Student: The target is a putative toxin from Pseudomonadota, possibly one domain of it: MREFPEPARQDAGYQLDKVQRGQQPDDFKPMPDIGKGVEEIRVWDDSGTYRVVYTARLADAVYVLHAFQKKTQATSQRDIDLARIRYMELMRGAK

The starting nanobody, numbered sequentially along its chain, is: QVQLQESGGGLVQPGGSLTLSCAASGYTFSTYFQGWFRQAPGKENEGVAAISRSGGVTTYADSVKGRFTISRDNAKDTVYLRMNSLKPEDTAIYYCASRRRSSGLSPHKDYWGQGTQVTVSS

Computed backbone of the complex, before any changes:
């Protein structure tokens, strides 16, 4: 997410802060193919569209699994797979 | 004193065209995302189109892609919706909306207009 343009990074941070406070993001999509409780925040900027895949399944934190610029209308399978790998790593280590 | 005022609605035959305008005042329009929403009788509010702060990125509902075009003129504090190939299903009250932060076609907006009626009748 540090690779986002500053306006997009600020908007994404605002939405993640809402999730940490128990609120829903303004524009999101459930991502059940990655894992239960995984969602994708959608952030726009004049430079393009950006996505932040996260989960709030762990009690004390929101965990960002993957953040990327969308290059096509569909989220690429590579980005989905990276998020899934990180989800599995997170869940395996959560005890 | 934020105001969003839609205009350009009316009665049109199927296949016809209309252009809606939304004049904004009381805030720094160019730093806000703009969007158009519609609500038909008995249906929920639907996001139709949205446009980024400078106009560089747009998005559309699947039901209107290829027929509707959103644009903005930041010098005039105005956002537009050009509607072509209109269908009876497009009949609704159309609202413009603004938000400082990105929210796409989500109805979570900071400011809303009063609406303008578009009626497409055979």
């Amino acid at each position: 997410m540090r690779e986002f343009p500053e306006p997009a990074r600020q908007d994404a941070g605002y939405q993640l802060d809402k999730v940490q406070r128990g609120q829903q993001p303004d524009d999101f999509k459930p991502m059940p193919d990655i894992g239960k409780g995984v969602e994708e925040i959608r952030v726009w900027d004049d430079s393009g569209t950006y996505r932040v895949v996260y989960t709030a399944r762990l009690a004390d934190a929101v965990y960002v699994l993957h953040a990327f610029q969308k290059k096509t209308q569909a989220t690429s399978q590579r980005d989905i797979d990276l998020a899934r790998i990180r989800y599995m790593e997170l869940m395996r280590g959560a005890k | 004193q934020v105001q969003l005022q839609e205009s350009g609605g009316g009665l049109v035959q199927p296949g016809g065209s209309l252009t809606l305008s939304c004049a904004a005042s009381g805030y720094t329009f160019s730093t806000y995302f703009q969007g158009w929403f519609r609500q038909a009788p008995g249906k929920e509010n639907e996001g139709v189109a949205a446009i980024s702060r400078s106009g560089g990125v747009t998005t559309y509902a699947d039901s209107v892609k290829g027929r509707f075009t959103i644009s903005r003129d930041n010098a005039k504090d105005t956002v537009y919706l050009r509607m072509n190939s209109l269908k009876p299903e497009d009949t609704a009250i159309y609202y413009c909306a603004s938000r400082r932060r990105s929210s796409g076609l989500s109805p979570h907006k900071d400011y809303w207009g009063q609406g303008t009626q578009v009626t497409v009748s055979s």

Tutor: All the structures and outcomes here are computational predictions about the interface, not measurements.

Student: Is combining Ser52Trp, Ser103Thr, Gly104Asp and Ser106Pro harmful or helpful?

Tutor: Harmful, by prediction, and the variant has no reliable docked structure. In the parent sequence, Ser52 in CDR2 hydrogen-bonds to the target's Asp46, and Ser106 in CDR3 to the backbone of the target's Asp26. Neither replacement keeps the hydroxyl, though no single swap can be blamed.

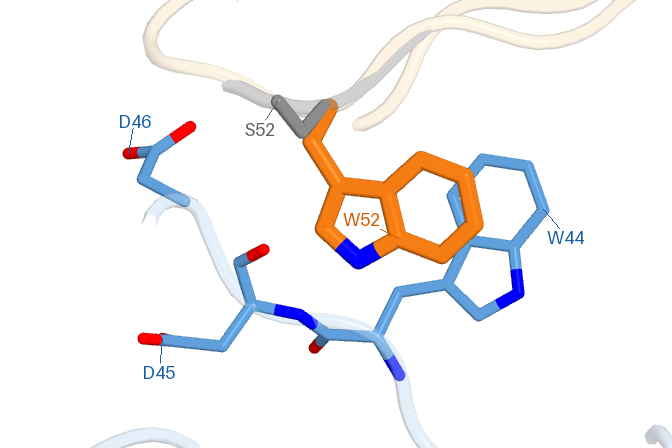
Ser52Trp overlaid on the parent's pose near Trp44, Asp45 and Asp46, with the old side chain gray, the new one orange and target residues blue. Only one of the repeated predictions is pictured each time, with dashes for its possible hydrogen bonds; the discussion ignores those that don't recur across predictions.

Student: Does Gly104Asp alone strengthen or weaken the complex?

Tutor: It weakens the modelled complex, leaving the binding position uncertain. Gly104 only grazes the target's Asp27 and Trp44. Aspartate may be repelled by Asp27, or the loop may need glycine's small size and flexibility.

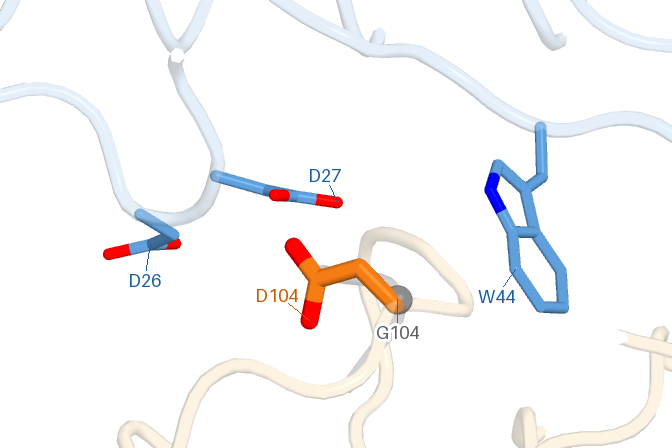
Gly104Asp overlaid on the parent's pose beside the target's Asp26, Asp27 and Trp44.

Student: How does a variant with Arg99Lys, His108Arg and Lys109Phe rank against the parent sequence?

Tutor: Below it in predicted binding, with no trustworthy placement. Arg99 forms a salt bridge with the target's Asp26, His108 rests against that same residue, and Lys109 has no lasting contact. Keeping a positive charge at 99 is apparently not enough in this combination.

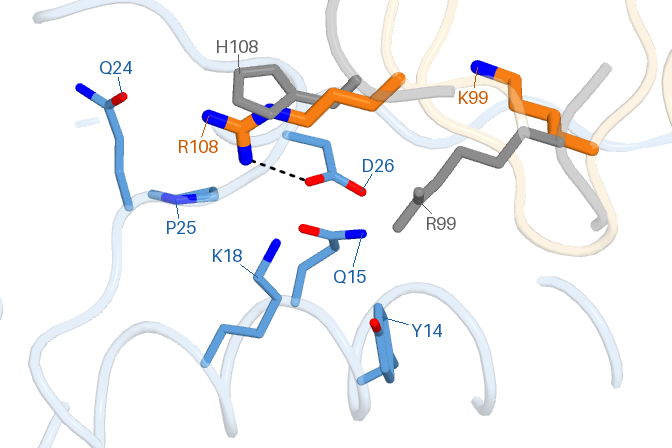
His108Arg and Arg99Lys with target residues including Gln24, Pro25 and Asp26.

Student: What is the verdict on Arg53Trp, Gly56Arg and Ser102Thr: tighter, looser or the same?

Tutor: Looser, the prediction says, and the docking is unresolved. Tryptophan cannot replace Arg53's salt bridge to the target's Asp11. Ser102 nestles against the target's Val43 and Trp44 and hydrogen-bonds to the Trp44 backbone, so even an extra methyl might crowd it. Gly56 only skims the target's Asp46.

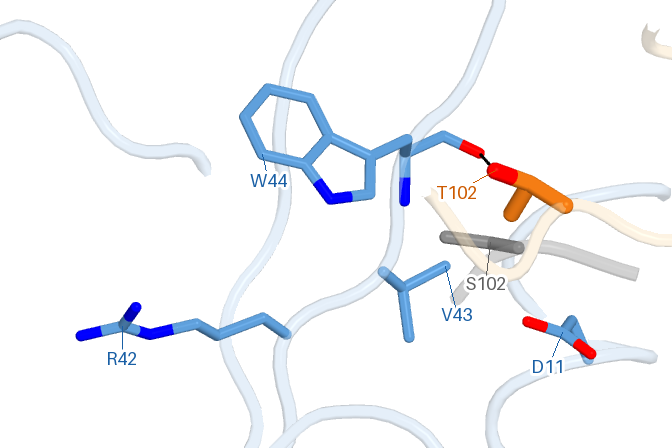
Ser102Thr beside the target's Asp11, Val43 and Trp44.

Student: Do Ser103Arg, His108Asn and Lys109Trp together help or harm?

Tutor: They appear to harm predicted binding, and no dependable complex emerges. Ser103 lies at the edge of the target's Asp26 and Asp27, where arginine looks attractive but may not fit. Replacing the His108 ring that leans on Asp26 could also be responsible.

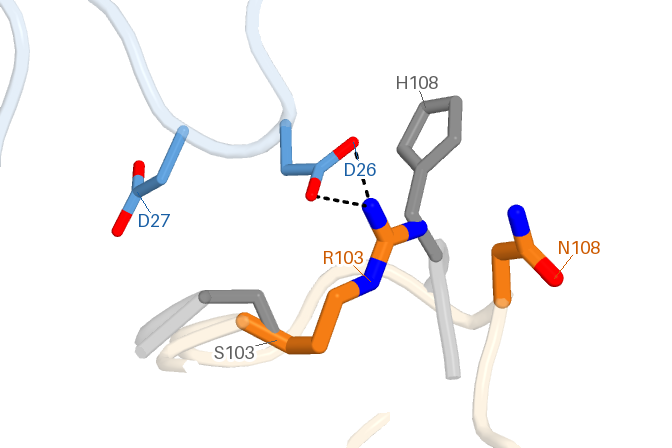
Ser103Arg and His108Asn near the target's Asp26 and Asp27.

Student: Do Val57Ser, Arg99Gly, His108Asn and Lys109Tyr strengthen or weaken the complex?

Tutor: They are expected to weaken it, and the nanobody's position becomes unclear. Val57 sits against the target's Trp44, Asp46 and Gly48, and serine offers less surface. Glycine at 99 also gives up the salt bridge to the target's Asp26, so two regions may suffer at once.

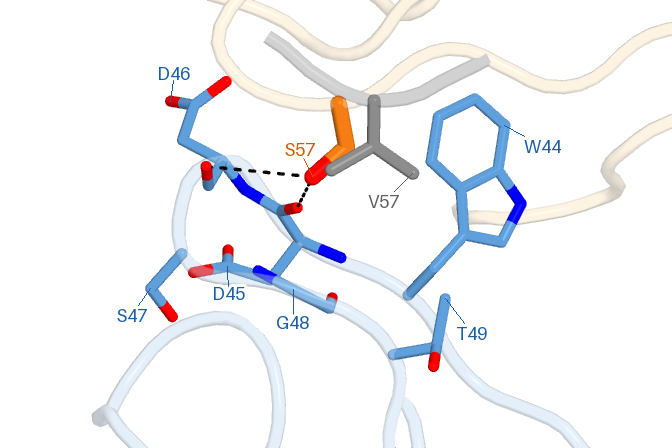
Val57Ser beside the target's stretch from Trp44 to Thr49.

Student: Where do Arg101Trp, Ser102Ala and His108Asn place a variant?

Tutor: Below the parent sequence in the predictions, without a credible docking. Arg101 lies against Asp11 and Tyr14 on a target helix, forming a salt bridge with Asp11. Tryptophan lacks that charge, and alanine lacks the hydroxyl Ser102 offers the target's Trp44 backbone. Either loss could matter.

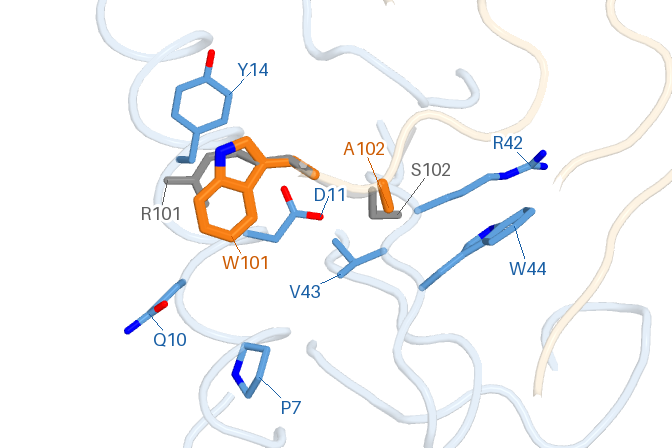
Ser102Ala and Arg101Trp with the target's Asp11, Tyr14, Val43 and Trp44.

Student: Is Arg101Val by itself tighter, looser or the same?

Tutor: Looser, as computed, with no settled binding mode. Valine is short and neutral, so this position probably needs arginine's reach and charge to engage the target's Tyr14 and Asp11. That would fit the tryptophan variant too.

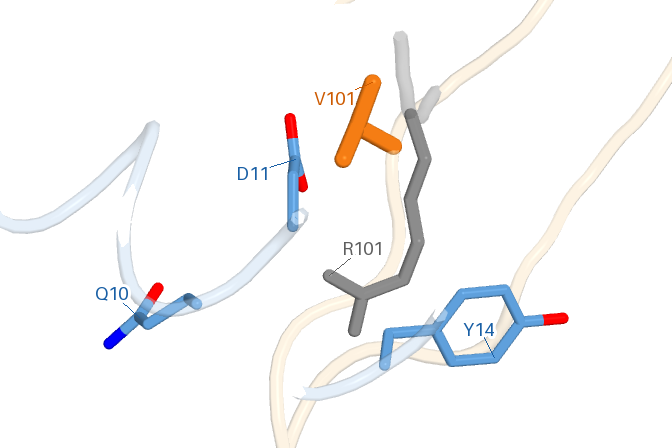
Arg101Val overlaid on the parent's pose near the target's Gln10, Asp11 and Tyr14.

Student: Is Arg53Gln harmful or helpful?

Tutor: Harmful, apparently: the prediction no longer places the nanobody reliably. Glutamine can hydrogen-bond but cannot form Arg53's salt bridge with the target's Asp11. I infer that this aspartate favors a positive partner from both CDR2 and CDR3.

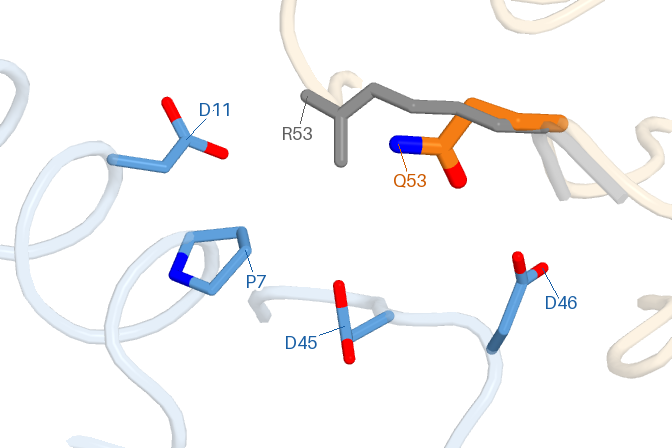
Arg53Gln with the target's Pro7, Asp11, Asp45 and Asp46.

Student: Is the complex stronger or weaker with Ser54Tyr, Val57Ser, Thr58Gly and Arg99Gln?

Tutor: Weaker in the model, and its geometry is in doubt. Ser54 hydrogen-bonds to the target's Asp46 through both backbone and side chain, and tyrosine is much bulkier. But Val57's packing and Arg99's charge also change, as does the marginally involved Thr58, so the cause stays open.

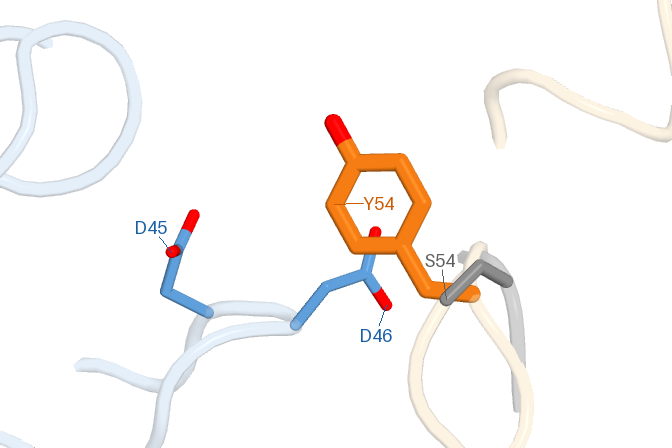
Ser54Tyr overlaid on the parent's pose beside the target's Asp45 and Asp46.

Student: How should Ser54Lys, Val57Thr and Ser106Arg together be ranked?

Tutor: Above the parent sequence in predicted binding, so this variant becomes the new parent. Lys54 loses serine's side-chain hydrogen bond to the target's Asp46 but keeps the backbone one, and the backbones of Gly55 and Gly56 now bond to Asp46 too. Thr57, shaped like valine but carrying a hydroxyl, bonds to the target's Asp45 backbone. Arg106 trades serine's bond to the target's Asp26 for a salt bridge with Asp27.

The gains seem to outweigh losing Arg53's backbone bond to Asp46 and His108's contact with Asp26, though the credit belongs to the set.

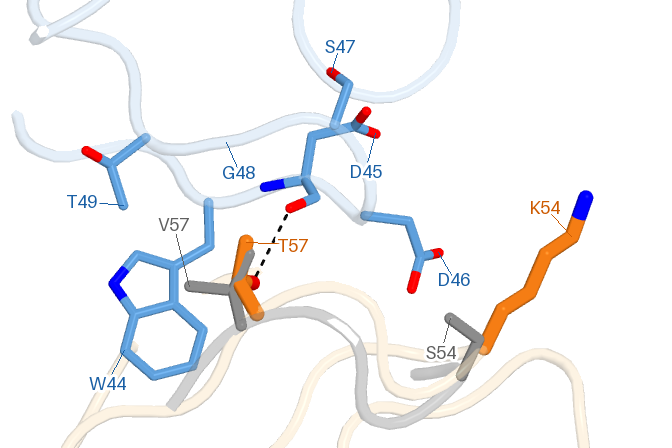
Val57Thr and Ser54Lys beside the target's Trp44, Asp45, Asp46 and Gly48.

Student: Tighter, looser or the same with Ser52Ala, Gly56Lys, Ser103Gly and Pro107Ile?

Tutor: Tighter, by prediction, and all of them carry forward. Ala52 gives up a hydrogen bond to the target's Asp46 but fits against Trp44, Asp45 and Asp46. Lys56 keeps the backbone bond to Asp46 and adds packing there, while Thr57 shifts its packing from the target's Gly48 to Trp44 and Asp46.

In CDR3, Gly103 makes a backbone hydrogen bond to Trp44, and Ile107 reaches Asp26, where proline had no stable contact. Smaller residues at 52 and 103 may let the loops sit closer, but neither swap is tested alone.

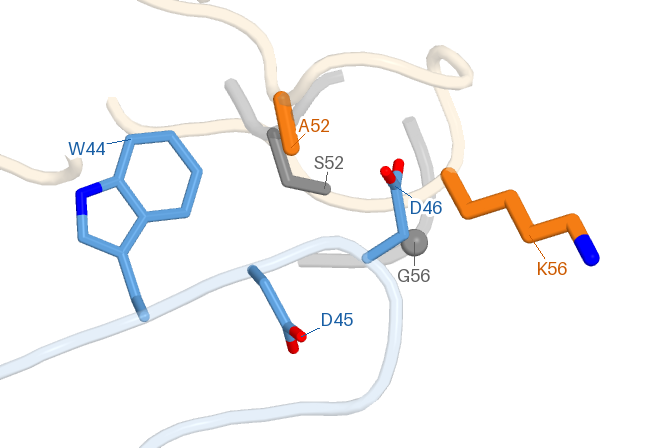
Ser52Ala and Gly56Lys with the target's Trp44, Asp45 and Asp46.

Student: Does Lys109Trp alone harm or help?

Tutor: It is predicted to help, and it joins the parent sequence. Neither lysine nor tryptophan touches the target consistently at this CDR3 position, so contacts don't explain the gain. Aromatic residues here also appear in the earlier, poorer variants, but alongside other swaps and in a different parent.

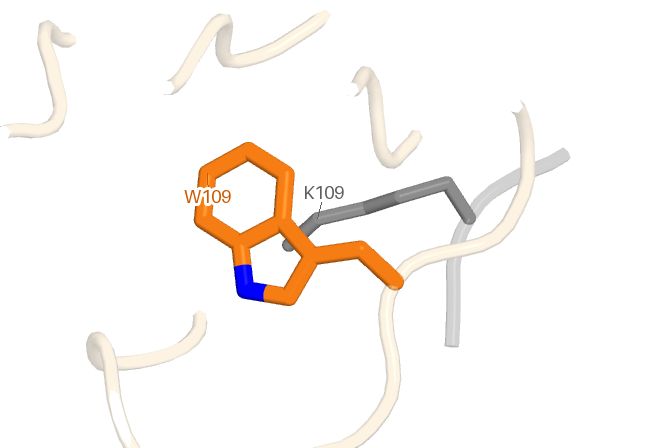
Lys109Trp, with no target residue close enough to be drawn.

Student: Does Lys54Gly strengthen or weaken the complex?

Tutor: Neither: predicted binding is about the same, and Lys54 stays. Glycine keeps the backbone hydrogen bond to the target's Asp46. Lysine's packing goes, as does Arg53's backbone bond to Asp46, which the parent had regained. Position 54 seems to contribute mainly through its backbone.

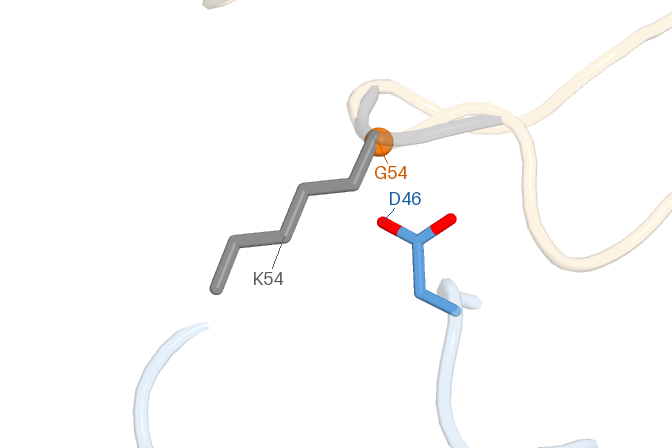
Lys54Gly beside the target's Asp46.

Student: How does a variant with Arg53Asn, Gly55Asn, Lys56Arg and Gly104His compare with the parent sequence?

Tutor: It falls far below in predicted binding and has no convincing docked arrangement. Asparagine at 53 cannot make the salt bridge to the target's Asp11. In the parent, Gly55 and Lys56 bond through their backbones to the target's Asp46, and Gly104 now does so to Asp27. Replacing the glycines may distort both loops.

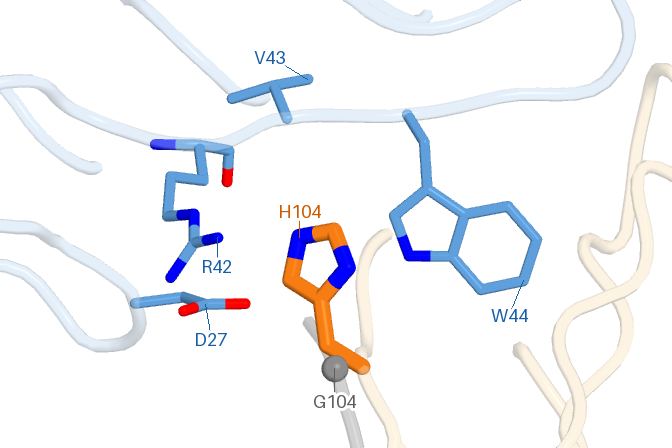
Gly104His overlaid on the parent's pose near the target's Asp27, Arg42, Val43 and Trp44.

Student: What is the verdict on Gly55Thr, Gly103Ser and Gly104Met?

Tutor: Much looser, the model suggests, with the placement again uncertain. These glycines make backbone hydrogen bonds to the target's Asp46, Trp44 and Asp27, respectively. The swaps can't be separated, but every replacement of Gly104, acidic or not, occurs in a poorer variant, hinting at a need for space or flexibility.

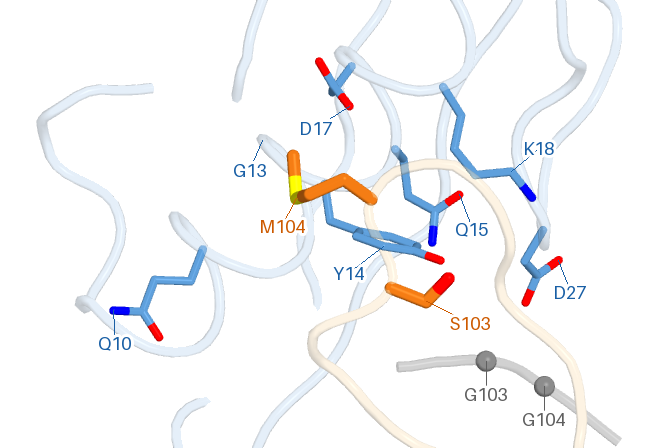
Gly104Met and Gly103Ser overlaid on the parent's pose, with target residues including Tyr14, Lys18 and Asp27.

Student: Which design is best overall?

Tutor: The one carrying Ser52Ala, Ser54Lys, Gly56Lys, Val57Thr, Ser103Gly, Ser106Arg, Pro107Ile and Lys109Trp. Its predicted binding is far better than the start's, and its modelled interface is well defined, although Arg106's salt bridge is no longer among the contacts.

Its sequence is: QVQLQESGGGLVQPGGSLTLSCAASGYTFSTYFQGWFRQAPGKENEGVAAIARKGKTTTYADSVKGRFTISRDNAKDTVYLRMNSLKPEDTAIYYCASRRRSGGLRIHWDYWGQGTQVTVSS

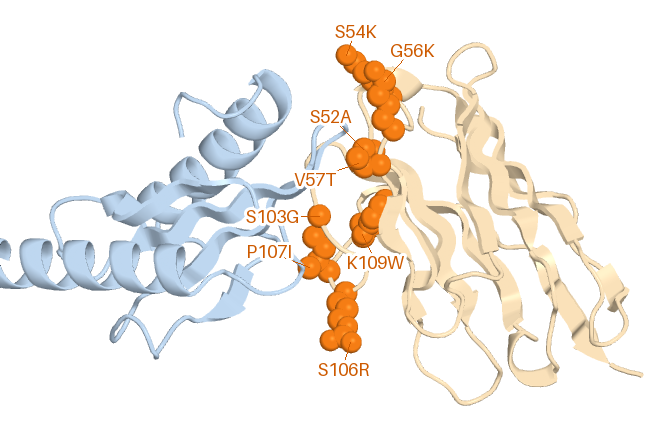
The whole final complex, with the target pale blue, the binder pale orange and side chains that differ from the start as orange spheres.

Student: What does this target want from a binder?

Tutor: The predictions favor arginines at 53 and 101 for the target's Asp11, each supported by a single swap, and, less directly, Arg99 for its Asp26. They favor a CDR2 backbone that hydrogen-bonds to the target's Asp46 from positions 53 to 56, with lysine or glycine serving at 54.

Around the target's Trp44, the favored design packs Phe33 and the compact Ala50, Ala52, Thr57, Thr59 and Ser102. It has glycines at 55, 103 and 104 making backbone bonds, Ile107 against the target's Asp26 and Asp27, and Trp109 for reasons the contacts don't reveal.

The predictions argue against neutral replacements for the arginines facing Asp11 and against aspartate at 104. More tentatively, since that evidence comes from combined swaps, they discourage adding bulk at 52, 55, 102, 103 or 104.